Client: The target is a GNAT family N-acetyltransferase from Flavobacteriaceae: MKNIKKITALETFPVRHPVLRAEKPIESCNFDGDTLETTVHFGLYDSHNLLGVVSLFESKNDLFTHEKQFQIRGMAVLKQHQKKGLGEKLIVHAEKHCSKQKPSLIWFNARKEAVGFYKKMGYQTKGVPFEIKGVGEHIVMFKDISDE

The starting design is a 90-residue minibinder: MAENMSAQEQFRYYIEKMEKIVKDFESLEEPTEEALEEAKREVRELHEELLEAIRKYADSEKEAKTYKEFARAALKLLLKEMQKYYERKQ

Where do they meet?

Consultant: Binder helices 1 and 3 cover a nonpolar patch formed by target Leu10, Phe13, Pro14 and Ile26. Around it lie the target's Thr8, Glu11, Glu27, Asn30, Thr35 and the stretch from Tyr45 to Leu50. All structures and binding outcomes here are computed, not measured. Each trial is compared with the template, the best design so far.

Client: What does changing binder Arg72 to Asn do? The arginine has no lasting target contact.

Consultant: Computed binding stays about level. Asparagine makes no lasting contact either, and the template keeps arginine.

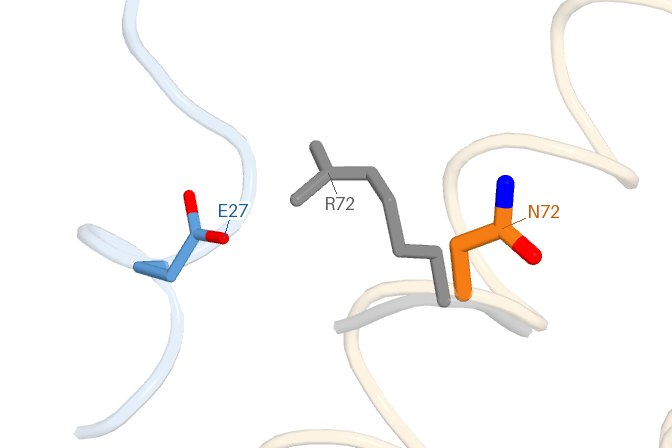
Binder Arg72 to Asn near target Glu27, with the old side chain gray, the new one orange and the target residue blue. Here and below, any dashes link polar atoms that lie close in one sampled model; the text goes by what most predictions agree on, which may be fewer bonds.

Client: And Gln8 to Met? The glutamine rests against target Leu50 and hydrogen-bonds to its backbone.

Consultant: That is predicted to impair binding. Methionine touches target Asn49 and Leu50, but this probably cannot repay the lost hydrogen bond.

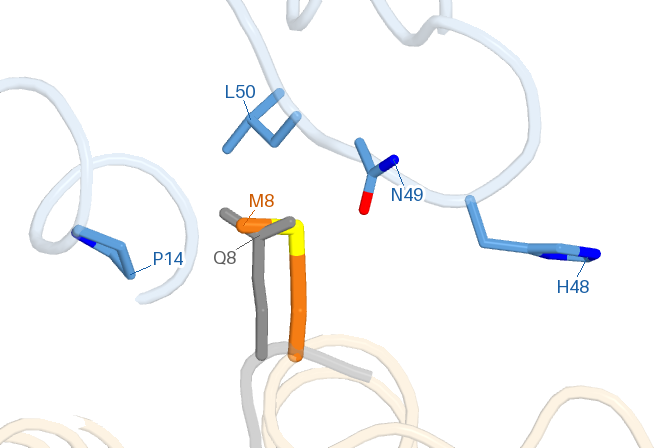
Gln8 to Met, with target His48, Asn49 and Leu50.

Client: Binder Leu78 lies against target Leu10. What about Leu78 to Lys?

Consultant: Computed binding goes down. Lysine still reaches Leu10, but its charge likely suits that nonpolar surface poorly. Binder Glu19 also loses touch with Leu10.

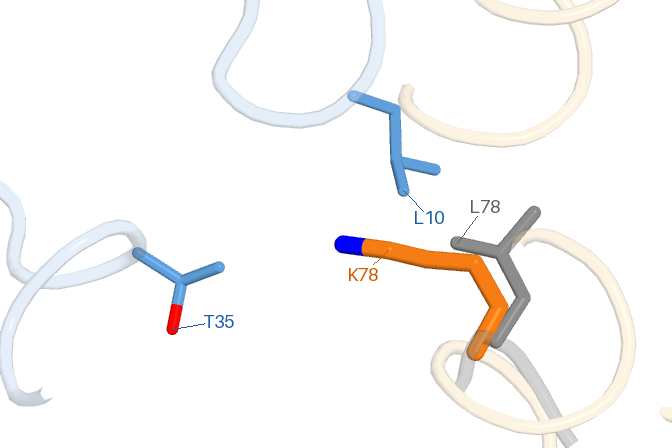
Leu78 to Lys, with target Leu10 and Thr35.

Client: How about Glu69 to Asp, shortening a side chain that touches target Ile26?

Consultant: Little difference is expected. Aspartate keeps both the charge and the contact, and the template is unchanged.

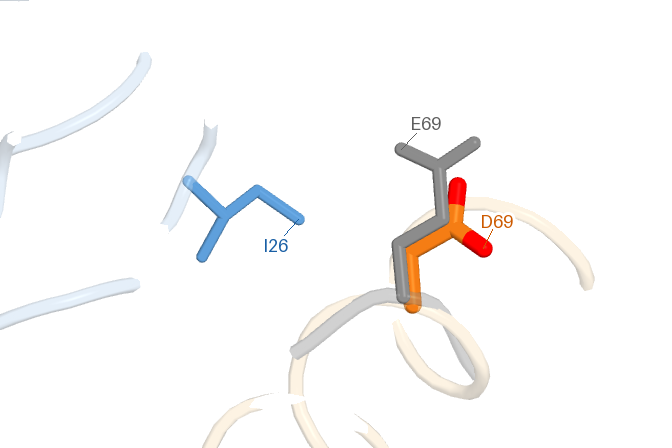
Glu69 to Asp beside target Ile26.

Client: Binder Glu81 only grazes target Thr35. What happens with Glu81 to Arg?

Consultant: Computed binding goes up, and Arg81 enters the template. It settles against Thr35, perhaps because its longer side chain reaches that loop more easily.

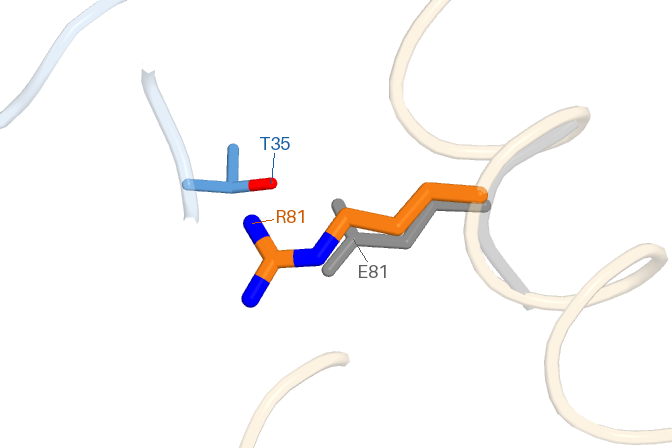
Glu81 to Arg beside target Thr35.

Client: What of Lys17 to Arg, at a helix 1 position with no regular target contact?

Consultant: Predicted binding hardly moves. Arginine also stays out of the interface and is not adopted.

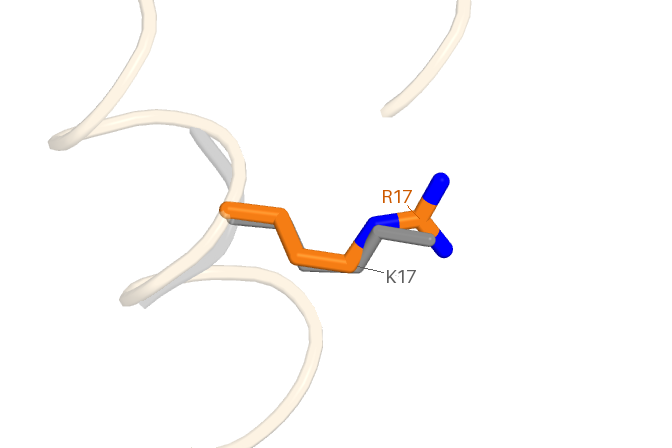
Lys17 to Arg, with no target residue near enough to draw.

Client: Binder Glu69 now just brushes target Ile26. How does Glu69 to Tyr fare?

Consultant: It is expected to hurt badly. Tyrosine lies against Ile26, and binder Gln8 gains contact with target Asn49, so the contacts don't explain the drop.

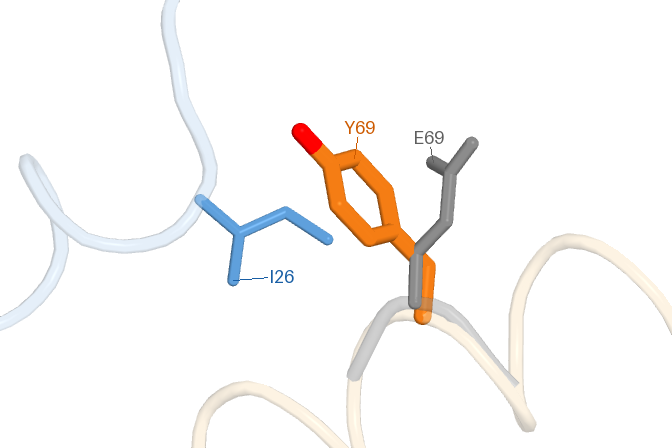
Glu69 to Tyr beside target Ile26.

Client: And Leu77 to Ala? The leucine sits against target Phe13 and Asn30.

Consultant: Computed binding goes down sharply. Alanine loses those contacts and only skims target Leu10, probably leaving a hollow where leucine filled the interface.

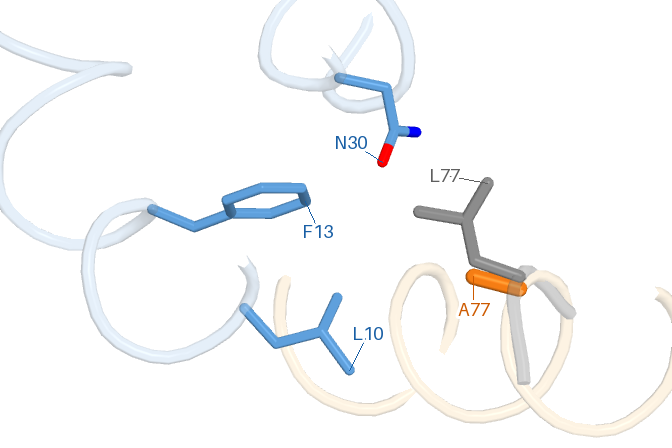
Leu77 to Ala, with target Leu10, Phe13 and Asn30.

Client: Binder Glu19 hydrogen-bonds to target Thr8 and touches Leu10, but sits near the target's like-charged Glu11. What about Glu19 to Tyr?

Consultant: This is predicted to impair binding severely. Tyrosine still touches Thr8 but loses the hydrogen bond and the Leu10 contact, which apparently outweigh any relief from repulsion.

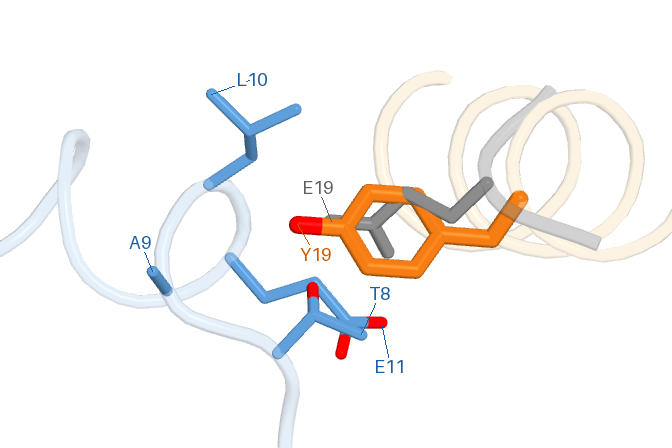
Glu19 to Tyr, with target Thr8, Leu10 and Glu11.

Client: What if Phe11 to Tyr comes with Arg55 to Gln? The phenylalanine touches target Pro14, while the arginine, on helix 2, has no stable target contact.

Consultant: The pair is predicted to improve binding, and both join the template. Tyr11 keeps the Pro14 contact, meets target Leu10 and hydrogen-bonds to its backbone. Gln55 stays uninvolved, so the added hydroxyl is a plausible explanation, but no trial separates the changes.

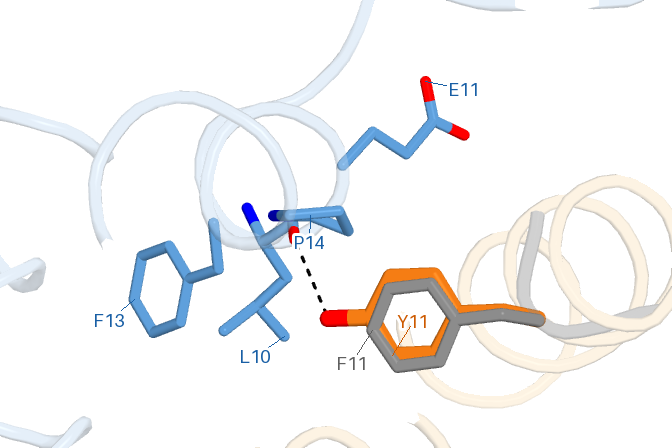
Phe11 to Tyr, with target Leu10, Glu11, Phe13 and Pro14.

Client: Binder Ala74 also meets target Leu10. What does Ala74 to Tyr give?

Consultant: Computed binding goes down steeply. The modelled arrangement is too uncertain to describe contacts, though a large ring may simply not fit where a methyl group sits.

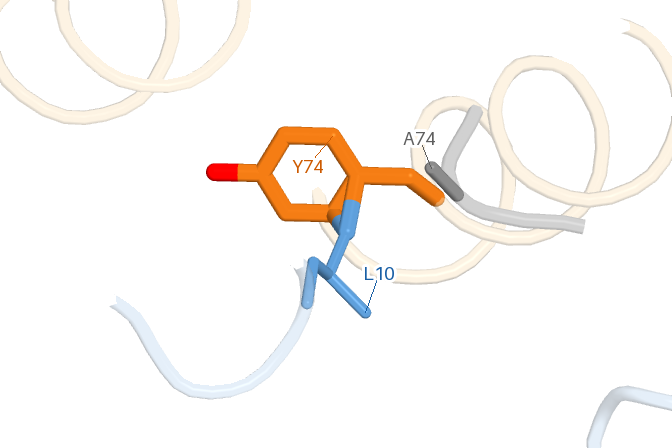
Ala74 to Tyr near target Leu10.

Client: How about Glu69 to Trp with Leu78 to Pro? The glutamate grazes target Ile26, and the leucine touches target Leu10.

Consultant: Together they are expected to hurt. Trp69 reaches target His17, Pro25 and Ile26, Pro78 still meets Leu10, and binder Lys76 gains a salt bridge to target Glu27. However, binder Gln8 and Glu19 lose their hydrogen bonds to the target. Proline may distort helix 3 and shift the binder, but either change could be responsible.

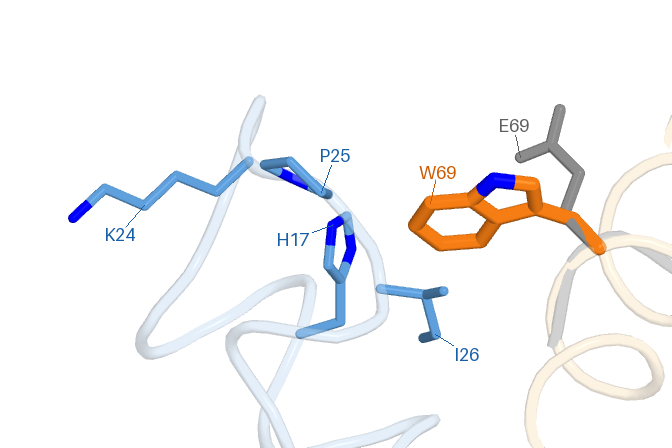
Glu69 to Trp, with target His17, Pro25 and Ile26.

Client: And Ala73 to Val, where the alanine rests on target Ile26?

Consultant: That is expected to help, and the template takes Val73. It touches target Ile26 and Glu27, while binder Arg72 forms a salt bridge with Glu27. A little extra nonpolar bulk seems to fill available space.

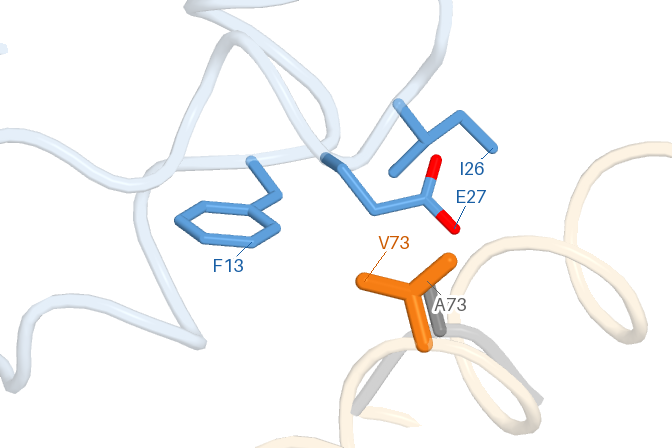
Ala73 to Val, with target Phe13, Ile26 and Glu27.

Client: What about Ser6 to Thr with Arg12 to Ala? The loop serine has no lasting target contact. The arginine touches target Glu11 and Tyr45 and now hydrogen-bonds to the backbone of target His48.

Consultant: Computed binding is about the same, and neither is kept. Thr6 stays unengaged, and Ala12 retains only the Glu11 contact.

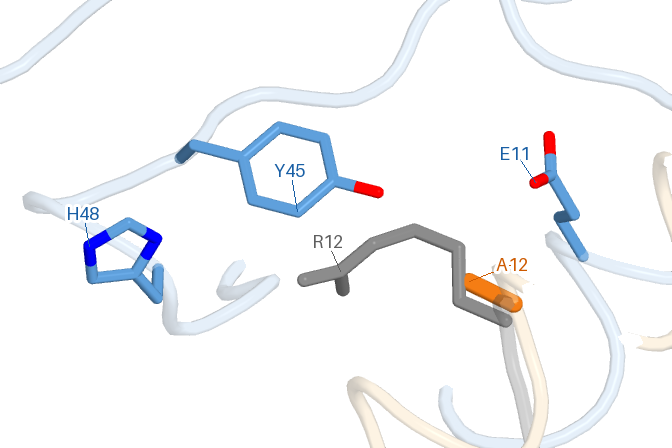
Arg12 to Ala, with target Glu11, Tyr45 and His48.

Client: And Arg12 to Ala alone, starting from those same contacts?

Consultant: Again the prediction barely shifts, so the template stands. Alanine just brushes target Glu11, and binder Arg72 loses its salt bridge. Neither that bridge nor the contacts of Arg12 appear essential.

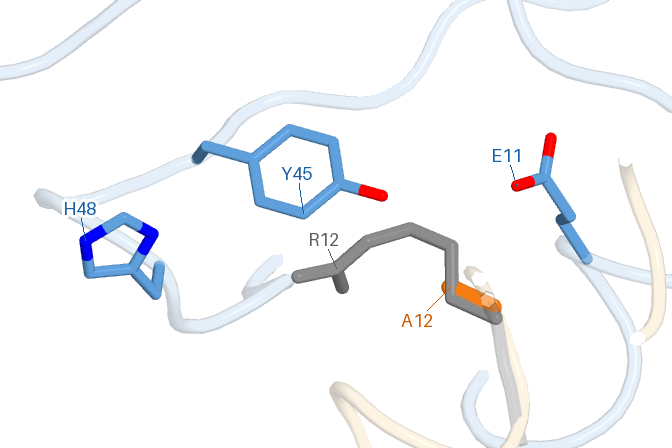
Arg12 to Ala near target Glu11, Tyr45 and His48.

Client: Binder Glu42, on helix 2, has no consistent target contact. What does Glu42 to Gln do?

Consultant: It is expected neither to help nor to hurt. Glutamine is equally uninvolved and is not carried forward.

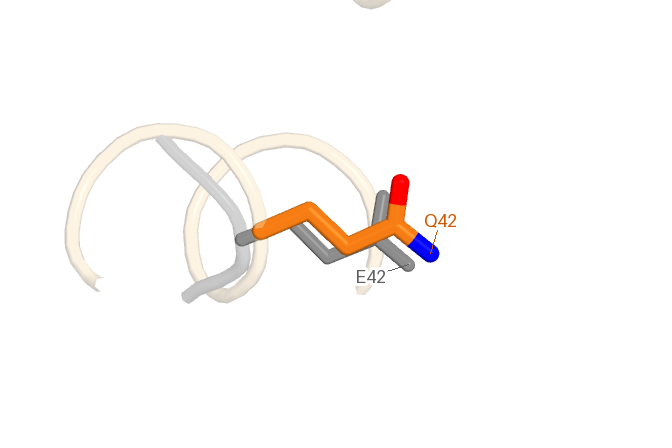
Glu42 to Gln, with no target residue close enough to show.

Client: How about Glu16 to Lys? The glutamate touches target Glu11, acid against acid.

Consultant: Computed binding holds roughly steady, so Glu16 stays. Lysine only grazes Glu11 and forms no salt bridge, which may be why reversing the charge gains nothing.

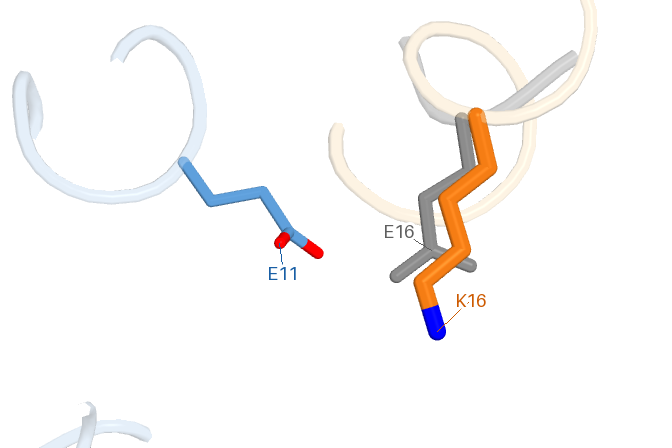
Glu16 to Lys beside target Glu11.

Client: What if Arg12 to Ala is paired with Glu29 to Lys? The arginine meets target Glu11, Tyr45 and His48, while the loop glutamate has no regular target partner.

Consultant: No real change in binding is predicted, and the template keeps neither. Ala12 touches only Glu11 and Lys29 finds no steady partner, again suggesting that Arg12 is dispensable.

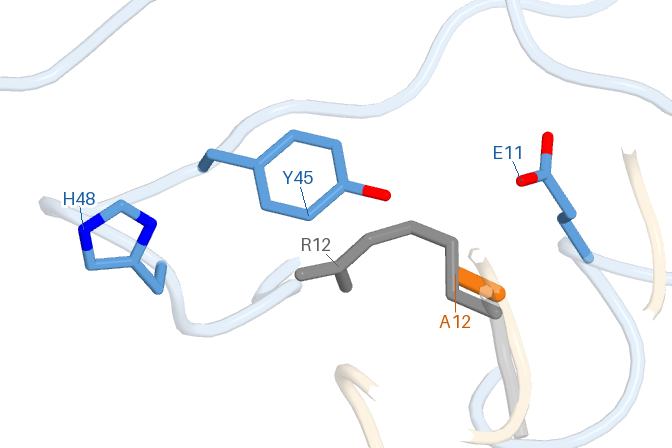
Arg12 to Ala, shown with target Glu11, Tyr45 and His48.

Client: And Leu77 to Lys, replacing the leucine against target Phe13 and Asn30?

Consultant: It is predicted to impair binding greatly. Lysine touches target Leu10 and hydrogen-bonds to Asn30, but loses Phe13, and binder Arg81 comes off target Thr35. Alanine also loses Phe13, so nonpolar contact with that ring is probably what matters.

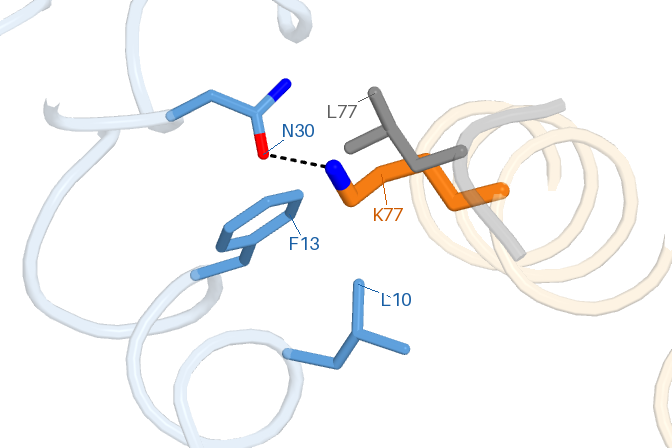
Leu77 to Lys, with target Leu10, Phe13 and Asn30.

Client: Which design is best overall?

Consultant: The one carrying Glu81 to Arg, Phe11 to Tyr, Arg55 to Gln and Ala73 to Val. Its computed binding is far better than the starting design's, and its interface is modelled with confidence. Its sequence is: MAENMSAQEQYRYYIEKMEKIVKDFESLEEPTEEALEEAKREVRELHEELLEAIQKYADSEKEAKTYKEFARVALKLLLKRMQKYYERKQ

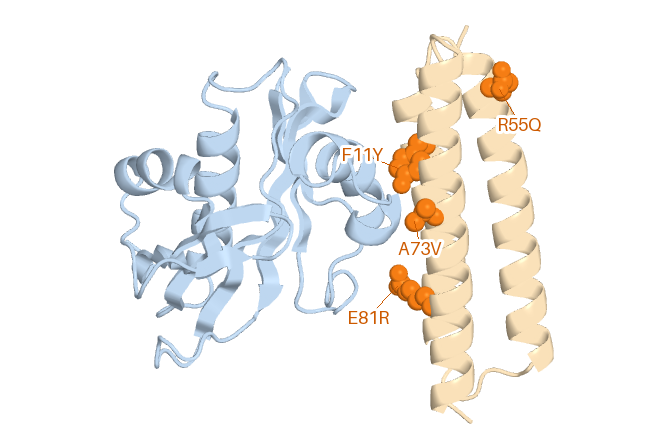
The final complex, with the target pale blue, the binder pale orange and side chains that differ from the start as orange spheres.

Client: So what does this target want from a binder?

Consultant: The predictions favor a closely fitted nonpolar center: leucine at binder position 77 against target Phe13, and a small residue at 74 and leucine at 78 against target Leu10. Valine at binder position 73 suits target Ile26 and Glu27. Binder Ile15, Tyr67 and Phe70 also cover the central patch, though no trial tests them.

Around that center, they favor hydrogen bonds from binder Gln8 to the backbone of target Leu50, from binder Glu19 to target Thr8, and possibly from binder Tyr11 to the backbone of target Leu10. Arginine at binder position 81 adds contact with target Thr35, while binder positions 12 and 16 tolerate the changes tried.

In the binder, they disfavor lysine at 77 or 78, shrinking 77, a large ring at 74, tyrosine at 69, and giving up the hydrogen bonds at 8 and 19, even for added contact.